Target, a DUF4145 domain-containing protein from Pseudomonadaceae: MDGLTFIVEIAKAVAWPAAAVLLGSLFRKHLADLSKALTKGKFGSLEFEFARRVADVAASVPDLPSSSVSLTTIGHAAVNPRGAILEAWLAVEEQAITLALSRNLMQPTARRYPLGAIQGIAKSGLLSSNHVLALSELQQLRNRATHDPDFSPDPDAVVSYVQLANDLTNELRKLTPPGSDV

Starting design, a 64-residue minibinder: GPSLKELLAERVPRVAERMEAVNRARRRGDGEELARLEAEDADDPDMRYYTAEDLEFMAWVLEQ

The two are predicted to dock like this:
Amino acid sequence: MDGLTFIVEIAKAVAWPAAAVLLGSLFRKHLADLSKALTKGKFGSLEFEFARRVADVAASVPDLPSSSVSLTTIGHAAVNPRGAILEAWLAVEEQAITLALSRNLMQPTARRYPLGAIQGIAKSGLLSSNHVLALSELQQLRNRATHDPDFSPDPDAVVSYVQLANDLTNELRKLTPPGSDV
Amino acid sequence: GPSLKELLAERVPRVAERMEAVNRARRRGDGEELARLEAEDADDPDMRYYTAEDLEFMAWVLEQ
């Protein structure tokens, strides 16, 4: 056997194991990608997380007077949960800005800055820290509703969110001086 | 279970520390560390929706 023939026979002997390793490596990569897709089933846990975080807010403000929830609100929460959350939070923001402006707790030039209103109200001591933390958590849950394309919350949790937001809006309204209509 | 205040008292410092870790990696130009931190945060809802201003404000509230 000359050296050239020997080299060819070695190359042939290695070619199939090398191909098997390469194919196995590619298959392993696809399995890793599939494994990542399976962990994305975390969306179910994200639904439970939203509901639990809303419940944590509700439990943090047991002294908050409960408002009634209209059938229109219940229907809206079922059909357009993202929109229901955004509308409820907008009402909080509008009332917070009205309160903050009426009590000189924010600059009029910052009217388009709802976080500045909530911060001014918190620093004034008009709200308990529990109410301020509840507002902060509802804001973060609204941010999720806005930015998470896979947002699909439990409808009962959306109704609870809207109720909490409306109840906090009413508390802010009680603190707003009469005749401060916007 | 733990109260909302207890939950936020754990969450706020943890998110703030992670945000600072990202900022340190960015200042160093450490692209490998940035990619690692972003991968760890990708499926963590607590990491996605806070600003530095949110965390500073909430830290202040938790101290009251």
């Amino acid at each position: 056997m000359d050296g050239l023939t020997f080299i060819v026979e070695i190359a042939k002997a290695v070619a199939w194991p090398a191909a098997a390793v390469l194919l196995g490596s590619l298959f392993r990569k696809h399995l890793a990608d599939l494994s990542k897709a399976l962990t994305k089933g975390k969306f179910g846990s994200l639904e439970f997380e939203f509901a639990r975080r809303v419940a944590d807010v509700a439990a943090s403000v047991p002294d908050l007077p409960s408002s009634s929830v209209s059938l229109t609100t219940i229907g809206h929460a079922a059909v357009n949960p993202r929109g229901a959350i955004l509308e409820a939070w907008l009402a909080v923001e509008e009332q917070a800005i009205t309160l903050a402006l009426s009590r000189n707790l924010m600059q009029p030039t910052a009217r388009r800055y709802p976080l500045g209103a909530i911060q001014g109200i918190a620093k004034s001591g008009l709200l308990s820290s529990n109410h301020v933390l509840a507002l902060s958590e509802l804001q973060q849950l609204r941010n999720r509703a806005t930015h998470d394309p896979d947002f699909s919350p439990d409808p009962d949790a959306v109704v609870s969110y809207v109720q909490l937001a409306n109840d906090l809006t009413n508390e802010l309204r009680k603190l707003t001086p009469p005749g401060s209509d916007v | 279970g733990p109260s909302l205040k207890e939950l936020l008292a754990e969450r706020v410092p943890r998110v703030a520390e992670r945000m600072e870790a990202v900022n340190r990696a960015r200042r160093r130009g450490d692209g490998e560390e940035l990619a690692r931190l972003e991968a760890e945060d990708a499926d963590d809802p607590d990491m996605r929706y806070y600003t530095a201003e949110d965390l500073e404000f909430m830290a202040w509230v938790l101290e009251q």

The site was mostly helical. The binder's first helix set L4 and L8 against target L133, and its third helix laid F57, W60 and V61 across a patch including target I118, A122 and V132. A binder loop carrying D46 and Y49 met a more polar surface around target R53, Q140 and R144. All structures here were modeled, and every effect on binding is a prediction drawn from them rather than a measurement.

Trial 1, Y49->R/D54->A, gave a far poorer predicted binder than the starting design. Binder Y49 had rested against target N143, R144 and H147, while D54 had made little contact. The variant could not be placed reliably. Arginine may have been repelled by target R144, but the two mutations were not tested separately.

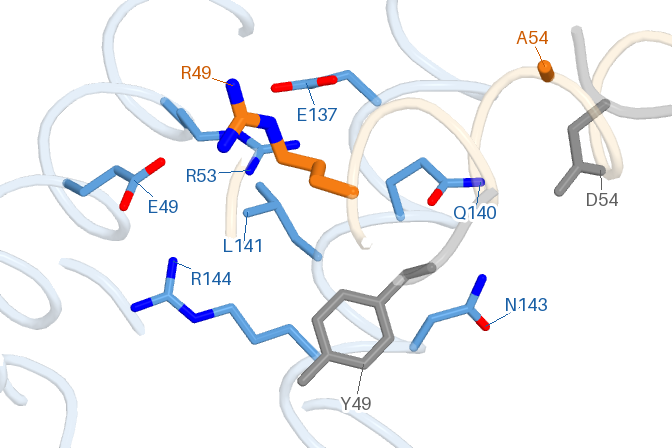
Y49->R/D54->A is laid onto the earlier pose, with old side chains gray, new ones orange and target residues, including Q140, N143 and R144, blue. These views use one predicted model apiece and draw its polar contacts as dashes; the description keeps to bonds found in a majority of the models.

In trial 2, L4->V/P45->K/D46->M also made a much poorer predicted binder. Binder L4 had nestled among target V57, S60, L133 and E137, D46 had formed a salt bridge with target R53, and P45 had only grazed the surface. No dependable pose emerged, plausibly because valine reaches less far and methionine cannot replace a charge pair.

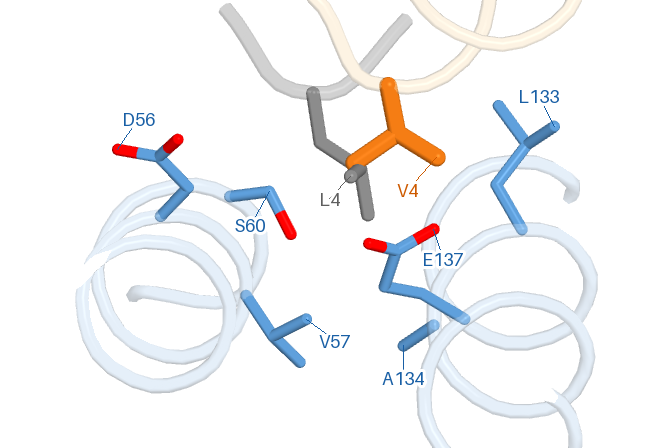
L4->V is shown among target V57, S60, L133 and E137.

Trial 3 tested D43->Y/M58->Y, and the result was a far poorer predicted binder. Binder D43, in the second helix, had no lasting contact, whereas M58, in the third, had lain against target S136. A rigid ring may not have fitted where flexible methionine did, though the variant's placement was too uncertain to tell.

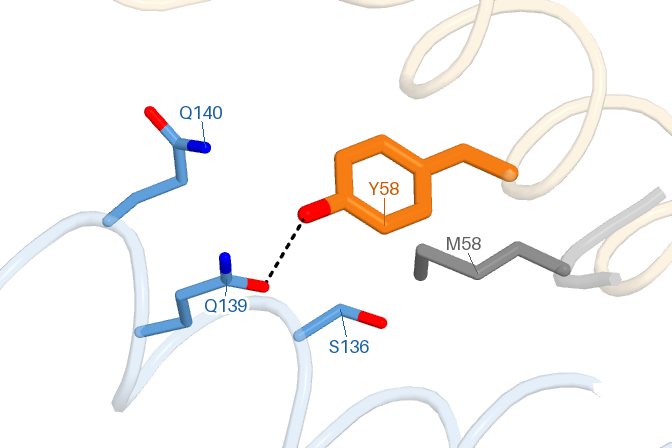
M58->Y appears beside target S136, Q139 and Q140.

Trial 4, L7->K/M58->Q, produced a better predicted binder. Lysine kept leucine's packing against target D56 and added a salt bridge to it. Glutamine stayed against target S136 and hydrogen-bonded to its backbone and to target E137. Both mutations put polar groups beside polar partners, so either could explain the gain. Elsewhere, binder D46 switched its salt bridge from target R53 to R52. This became the best design so far, and both mutations were carried forward.

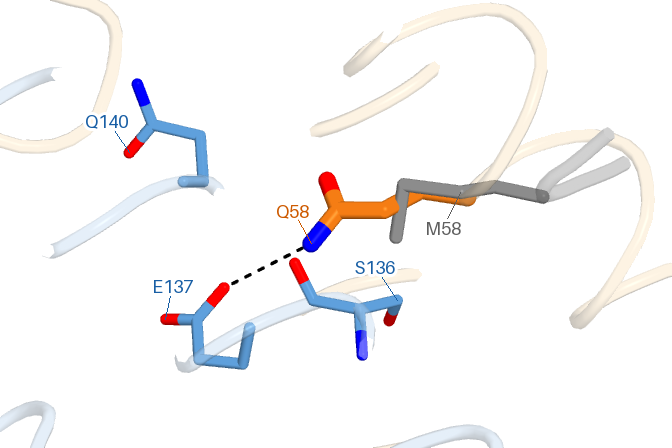
M58->Q is shown with target S136, E137 and Q140.

With P45->G/E53->D, trial 5 was about as good a predicted binder as the best design so far. Loop residue P45 had leaned on target S45 and E49, and glycine instead made a backbone hydrogen bond to target R144. In the binder's third helix, D53 settled against target L115, which glutamate had only brushed. These exchanges brought no clear benefit and were not kept.

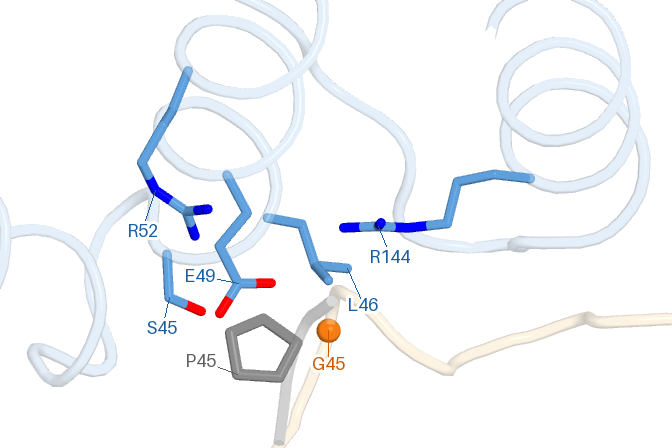
P45->G is seen near target S45, E49 and R144.

Trial 6 combined K7->L/L8->R/V61->I and yielded a much poorer predicted binder. Binder K7 had paired with target D56, while L8 and V61 had both touched target L133. The variant had no trustworthy pose. Losing the salt bridge, putting a charge against leucine and crowding that same leucine with a larger side chain were all possible causes.

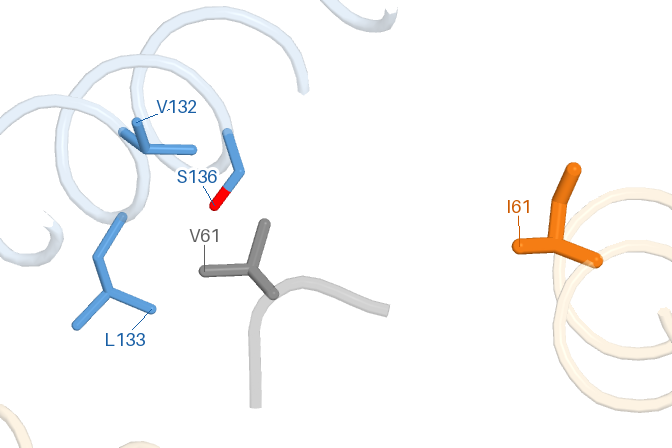
V61->I is overlaid on the earlier pose beside target V132, L133 and S136.

In trial 7, D54->E/E63->S made neither a better nor a poorer predicted binder. Binder D54 had hydrogen-bonded to target Q139 and N143, and the longer glutamate bonded to target Q140 and N143, changing a partner while keeping the charge. Binder position 63 had no persistent contact before or after. Neither mutation was retained.

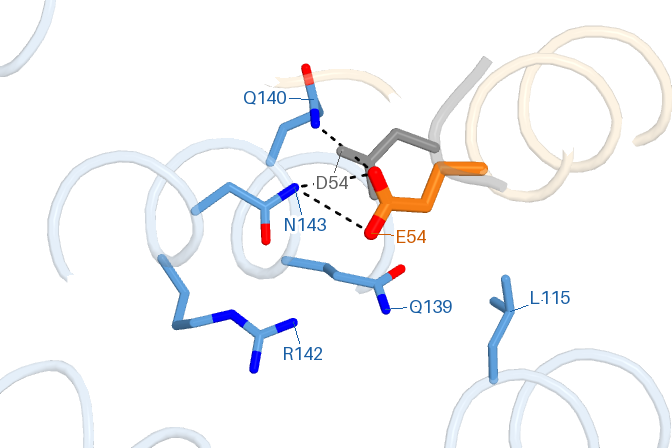
D54->E is drawn with target Q139, Q140 and N143.

Trial 8, K7->R/E53->S/D54->E, gave a comparable predicted binder. Arginine preserved the salt bridge to target D56 and touched target R52, although that brought two positive charges together. Binder S53, like the glutamate before it, hardly met the target, and E54 again bonded to target Q140 and N143. The interface chemistry seemed largely conserved, and the trial 4 design stayed in place.

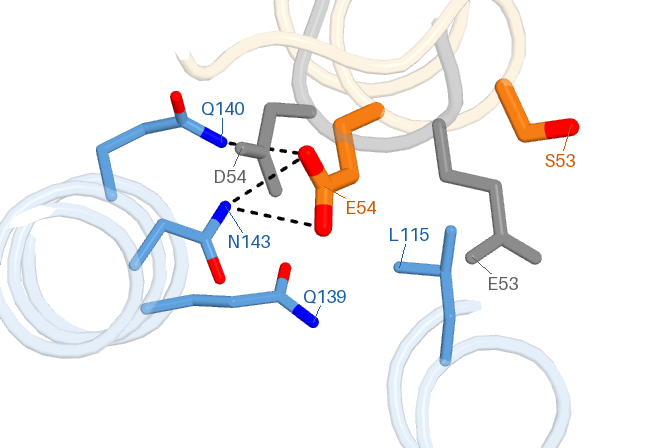
E53->S/D54->E is shown near target L115, Q139, Q140 and N143.

Trial 9 introduced A42->K/D46->A/F57->Q, making a far poorer predicted binder. Binder F57 had packed against target I118, S136 and Q139, whereas glutamine touched target L115 and hydrogen-bonded to Q139. Alanine at binder position 46 gave up the salt bridge to target R52, and position 42 remained off the interface. The new hydrogen bond apparently could not offset the loss of aromatic packing, the charge pair or both.

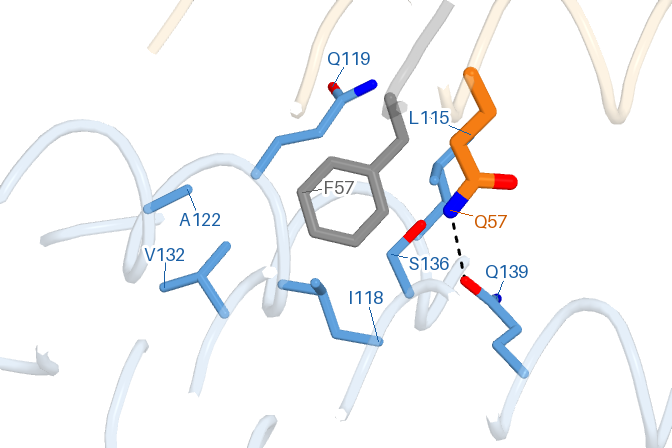
F57->Q appears among target L115, I118, S136 and Q139.

For trial 10, L4->K/Y49->L/Q58->H resulted in a much poorer predicted binder. Binder L4 had contacted target V57 and L133, Y49 had lain along target R144, H147 and D148, and Q58 had bonded to target S136 and E137. With three parts of the interface altered together and no reliable pose, the loss could not be assigned to one mutation.

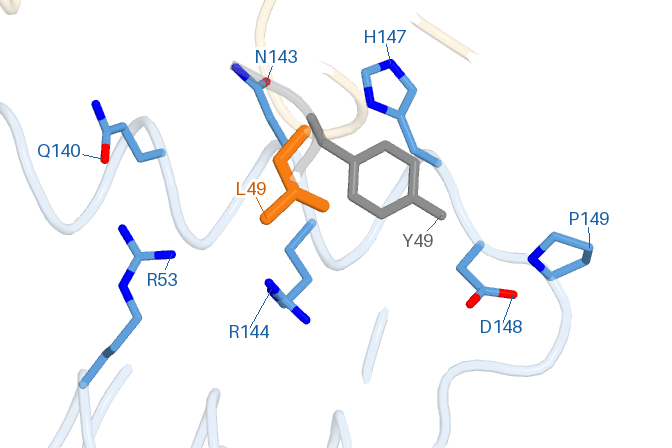
Y49->L is shown beside target R144, H147 and D148.

Trial 11, R11->Y/T51->S, was a poorer predicted binder. In the first helix, binder R11 had formed a salt bridge with target E137 despite lying near the positive target R53. Tyrosine merely skimmed target Q140, and serine lost threonine's faint contact with target N143. The binder also shifted, and its K7 stopped packing against target D56. The lost salt bridge was probably worth more than any relief from repulsion.

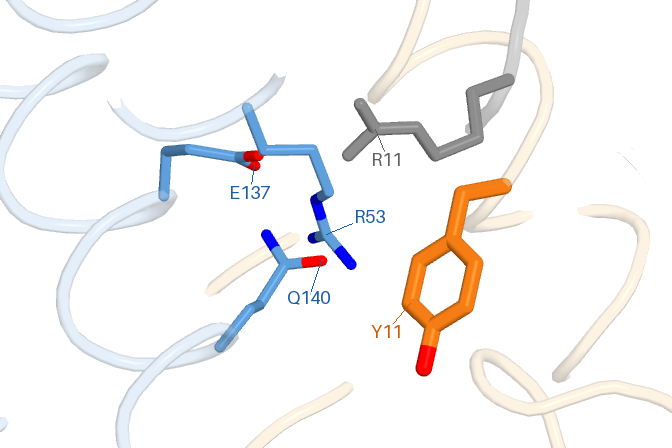
R11->Y is seen with target R53, E137 and Q140.

In trial 12, P45->G/E53->D/D54->Q gave a better predicted binder. Binder G45 only brushed target R144, D53 hydrogen-bonded to target Y113 and rested on L115, and Q54 lay against target Q139 while bonding to Q140 and N143. Binder D46 left target R52 and the like-charged E49 to pair with target R53 and R144.

Trial 5 had contained the first two mutations without a gain, so D54->Q made the difference in this background. Glutamate there had reached the same partners in trials 7 and 8 without benefit, which suggests that a neutral amide suited this cluster of target amides better than an acid did. All three mutations were carried into the new best design so far.

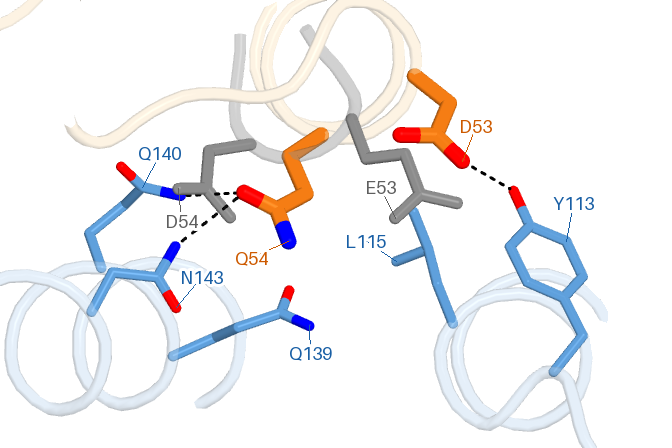
E53->D/D54->Q is drawn with target Y113, L115, Q139, Q140 and N143.

Trial 13 tested L8->I/R11->Y/D46->K and returned a far poorer predicted binder. Isoleucine still touched target L133, but tyrosine lost the salt bridge to target E137, and lysine lost those to target R53 and R144. Reversing a charge between two arginines was a likely cost, though it was not tested alone.

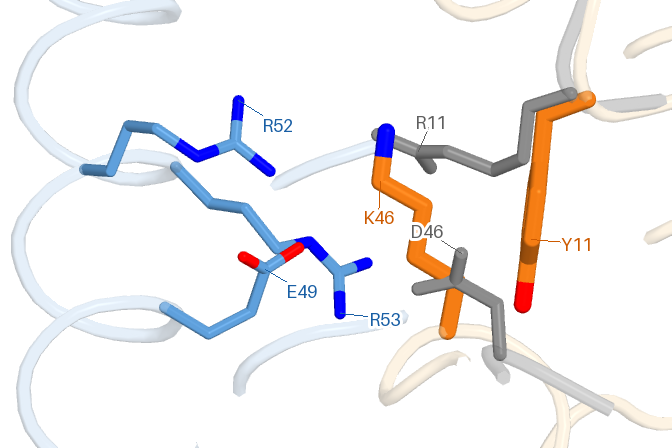
R11->Y/D46->K is shown near target E49, R52 and R53, with the old binder laid onto the new pose.

With R11->S/Y49->V/V61->I, trial 14 was a much poorer predicted binder. Serine lost the pairing with target E137. Valine made backbone hydrogen bonds and still touched target N143 and H147, but lacked tyrosine's contacts with target R144 and D148. Binder D46 also lost both salt bridges, while I61 kept valine's partners. The contacts thus pointed toward binder positions 11 and 49, without separating them.

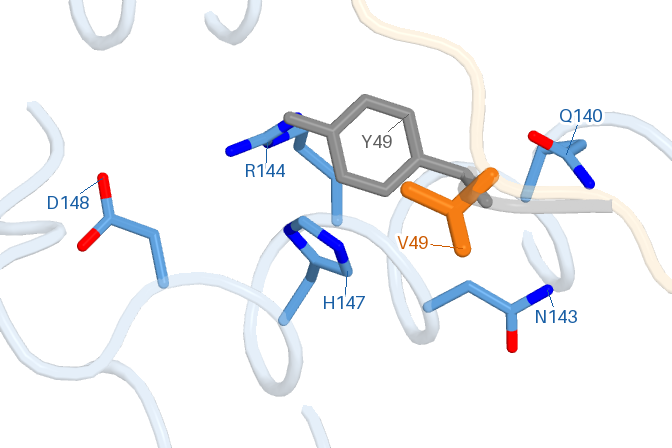
Y49->V appears alongside target N143, R144, H147 and D148.

Trial 15, L8->R/R48->W, led to a far poorer predicted binder. Binder L8 had rested on target L133, and loop residue R48 on target H147. As in trial 6, a variant with arginine at position 8 could not be placed with confidence. That fitted a need for a nonpolar side chain there, although the bulky tryptophan may also have disturbed the loop.

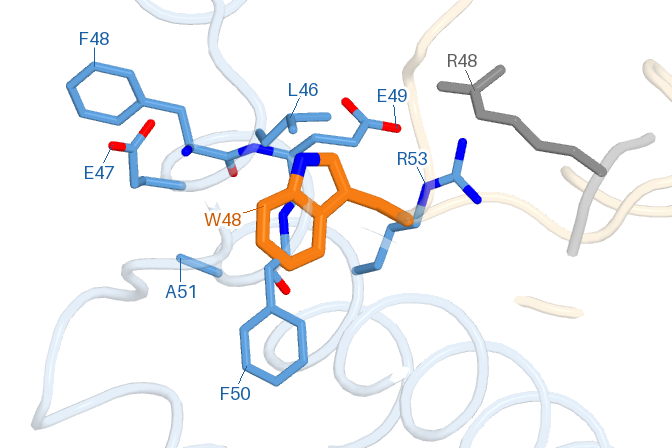
R48->W is superimposed on the earlier pose near target L46, E49 and R53.

In trial 16, L4->R/K7->R made a much poorer predicted binder. Binder L4 had sat among target D56, V57, S60, L133 and E137, with K7 paired to target D56. No convincing pose was found. Because K7->R had been tolerated in trial 8, the likelier cause was the long, charged arginine in leucine's partly hydrophobic seat.

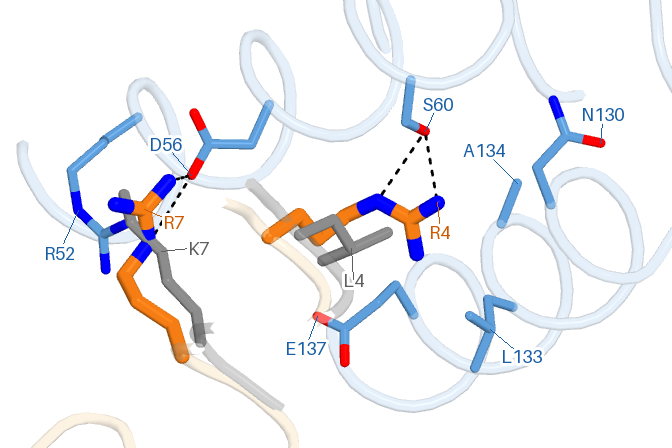
L4->R/K7->R is shown with target R52, D56, S60, L133 and E137.

The best design overall came from trial 12 and carried L7->K/P45->G/E53->D/D54->Q/M58->Q. It was a far better predicted binder than the start, with a confidently modeled interface.

Final design: GPSLKEKLAERVPRVAERMEAVNRARRRGDGEELARLEAEDADDGDMRYYTADQLEFQAWVLEQ

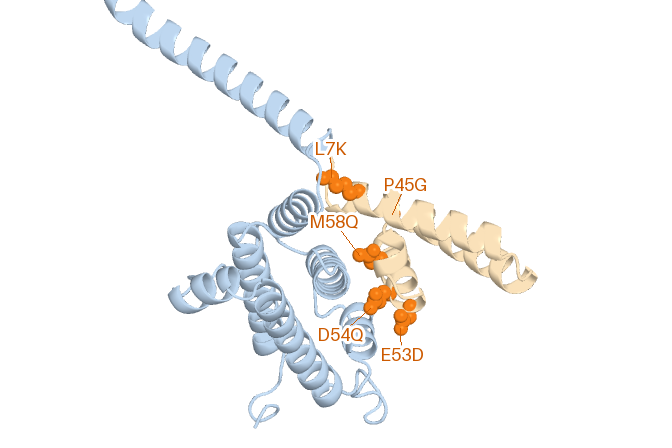
The whole final complex is shown with the target pale blue, the binder pale orange and the side chains that differ from the start as orange spheres.

For this target, the predictions favored hydrophobic packing bordered by well-matched polar groups. Binder L4, L8, V61 and L62 gathered around target L133, aromatic F57 covered target I118, A122 and V132, and W60 lay on target A122 and K123. In the binder's loop, tyrosine at 49 spanned target N143, R144, H147 and D148.

Around these, the favored binder had a positive residue at 7 for target D56, arginine at 11 for target E137, and an acid at 46 for target R53 and R144. Glutamines at 54 and 58 supplied uncharged hydrogen bonds, the first to target Q140 and N143 and the second to target S136 and E137. Binder positions 45, 53 and 63 tolerated some change. Because mutations came in groups, the warnings remain inferences: the predictions argued against charges at binder positions 4 and 8, rings at 58, replacing the aromatics at 49 and 57, and breaking the salt bridges at 11 and 46.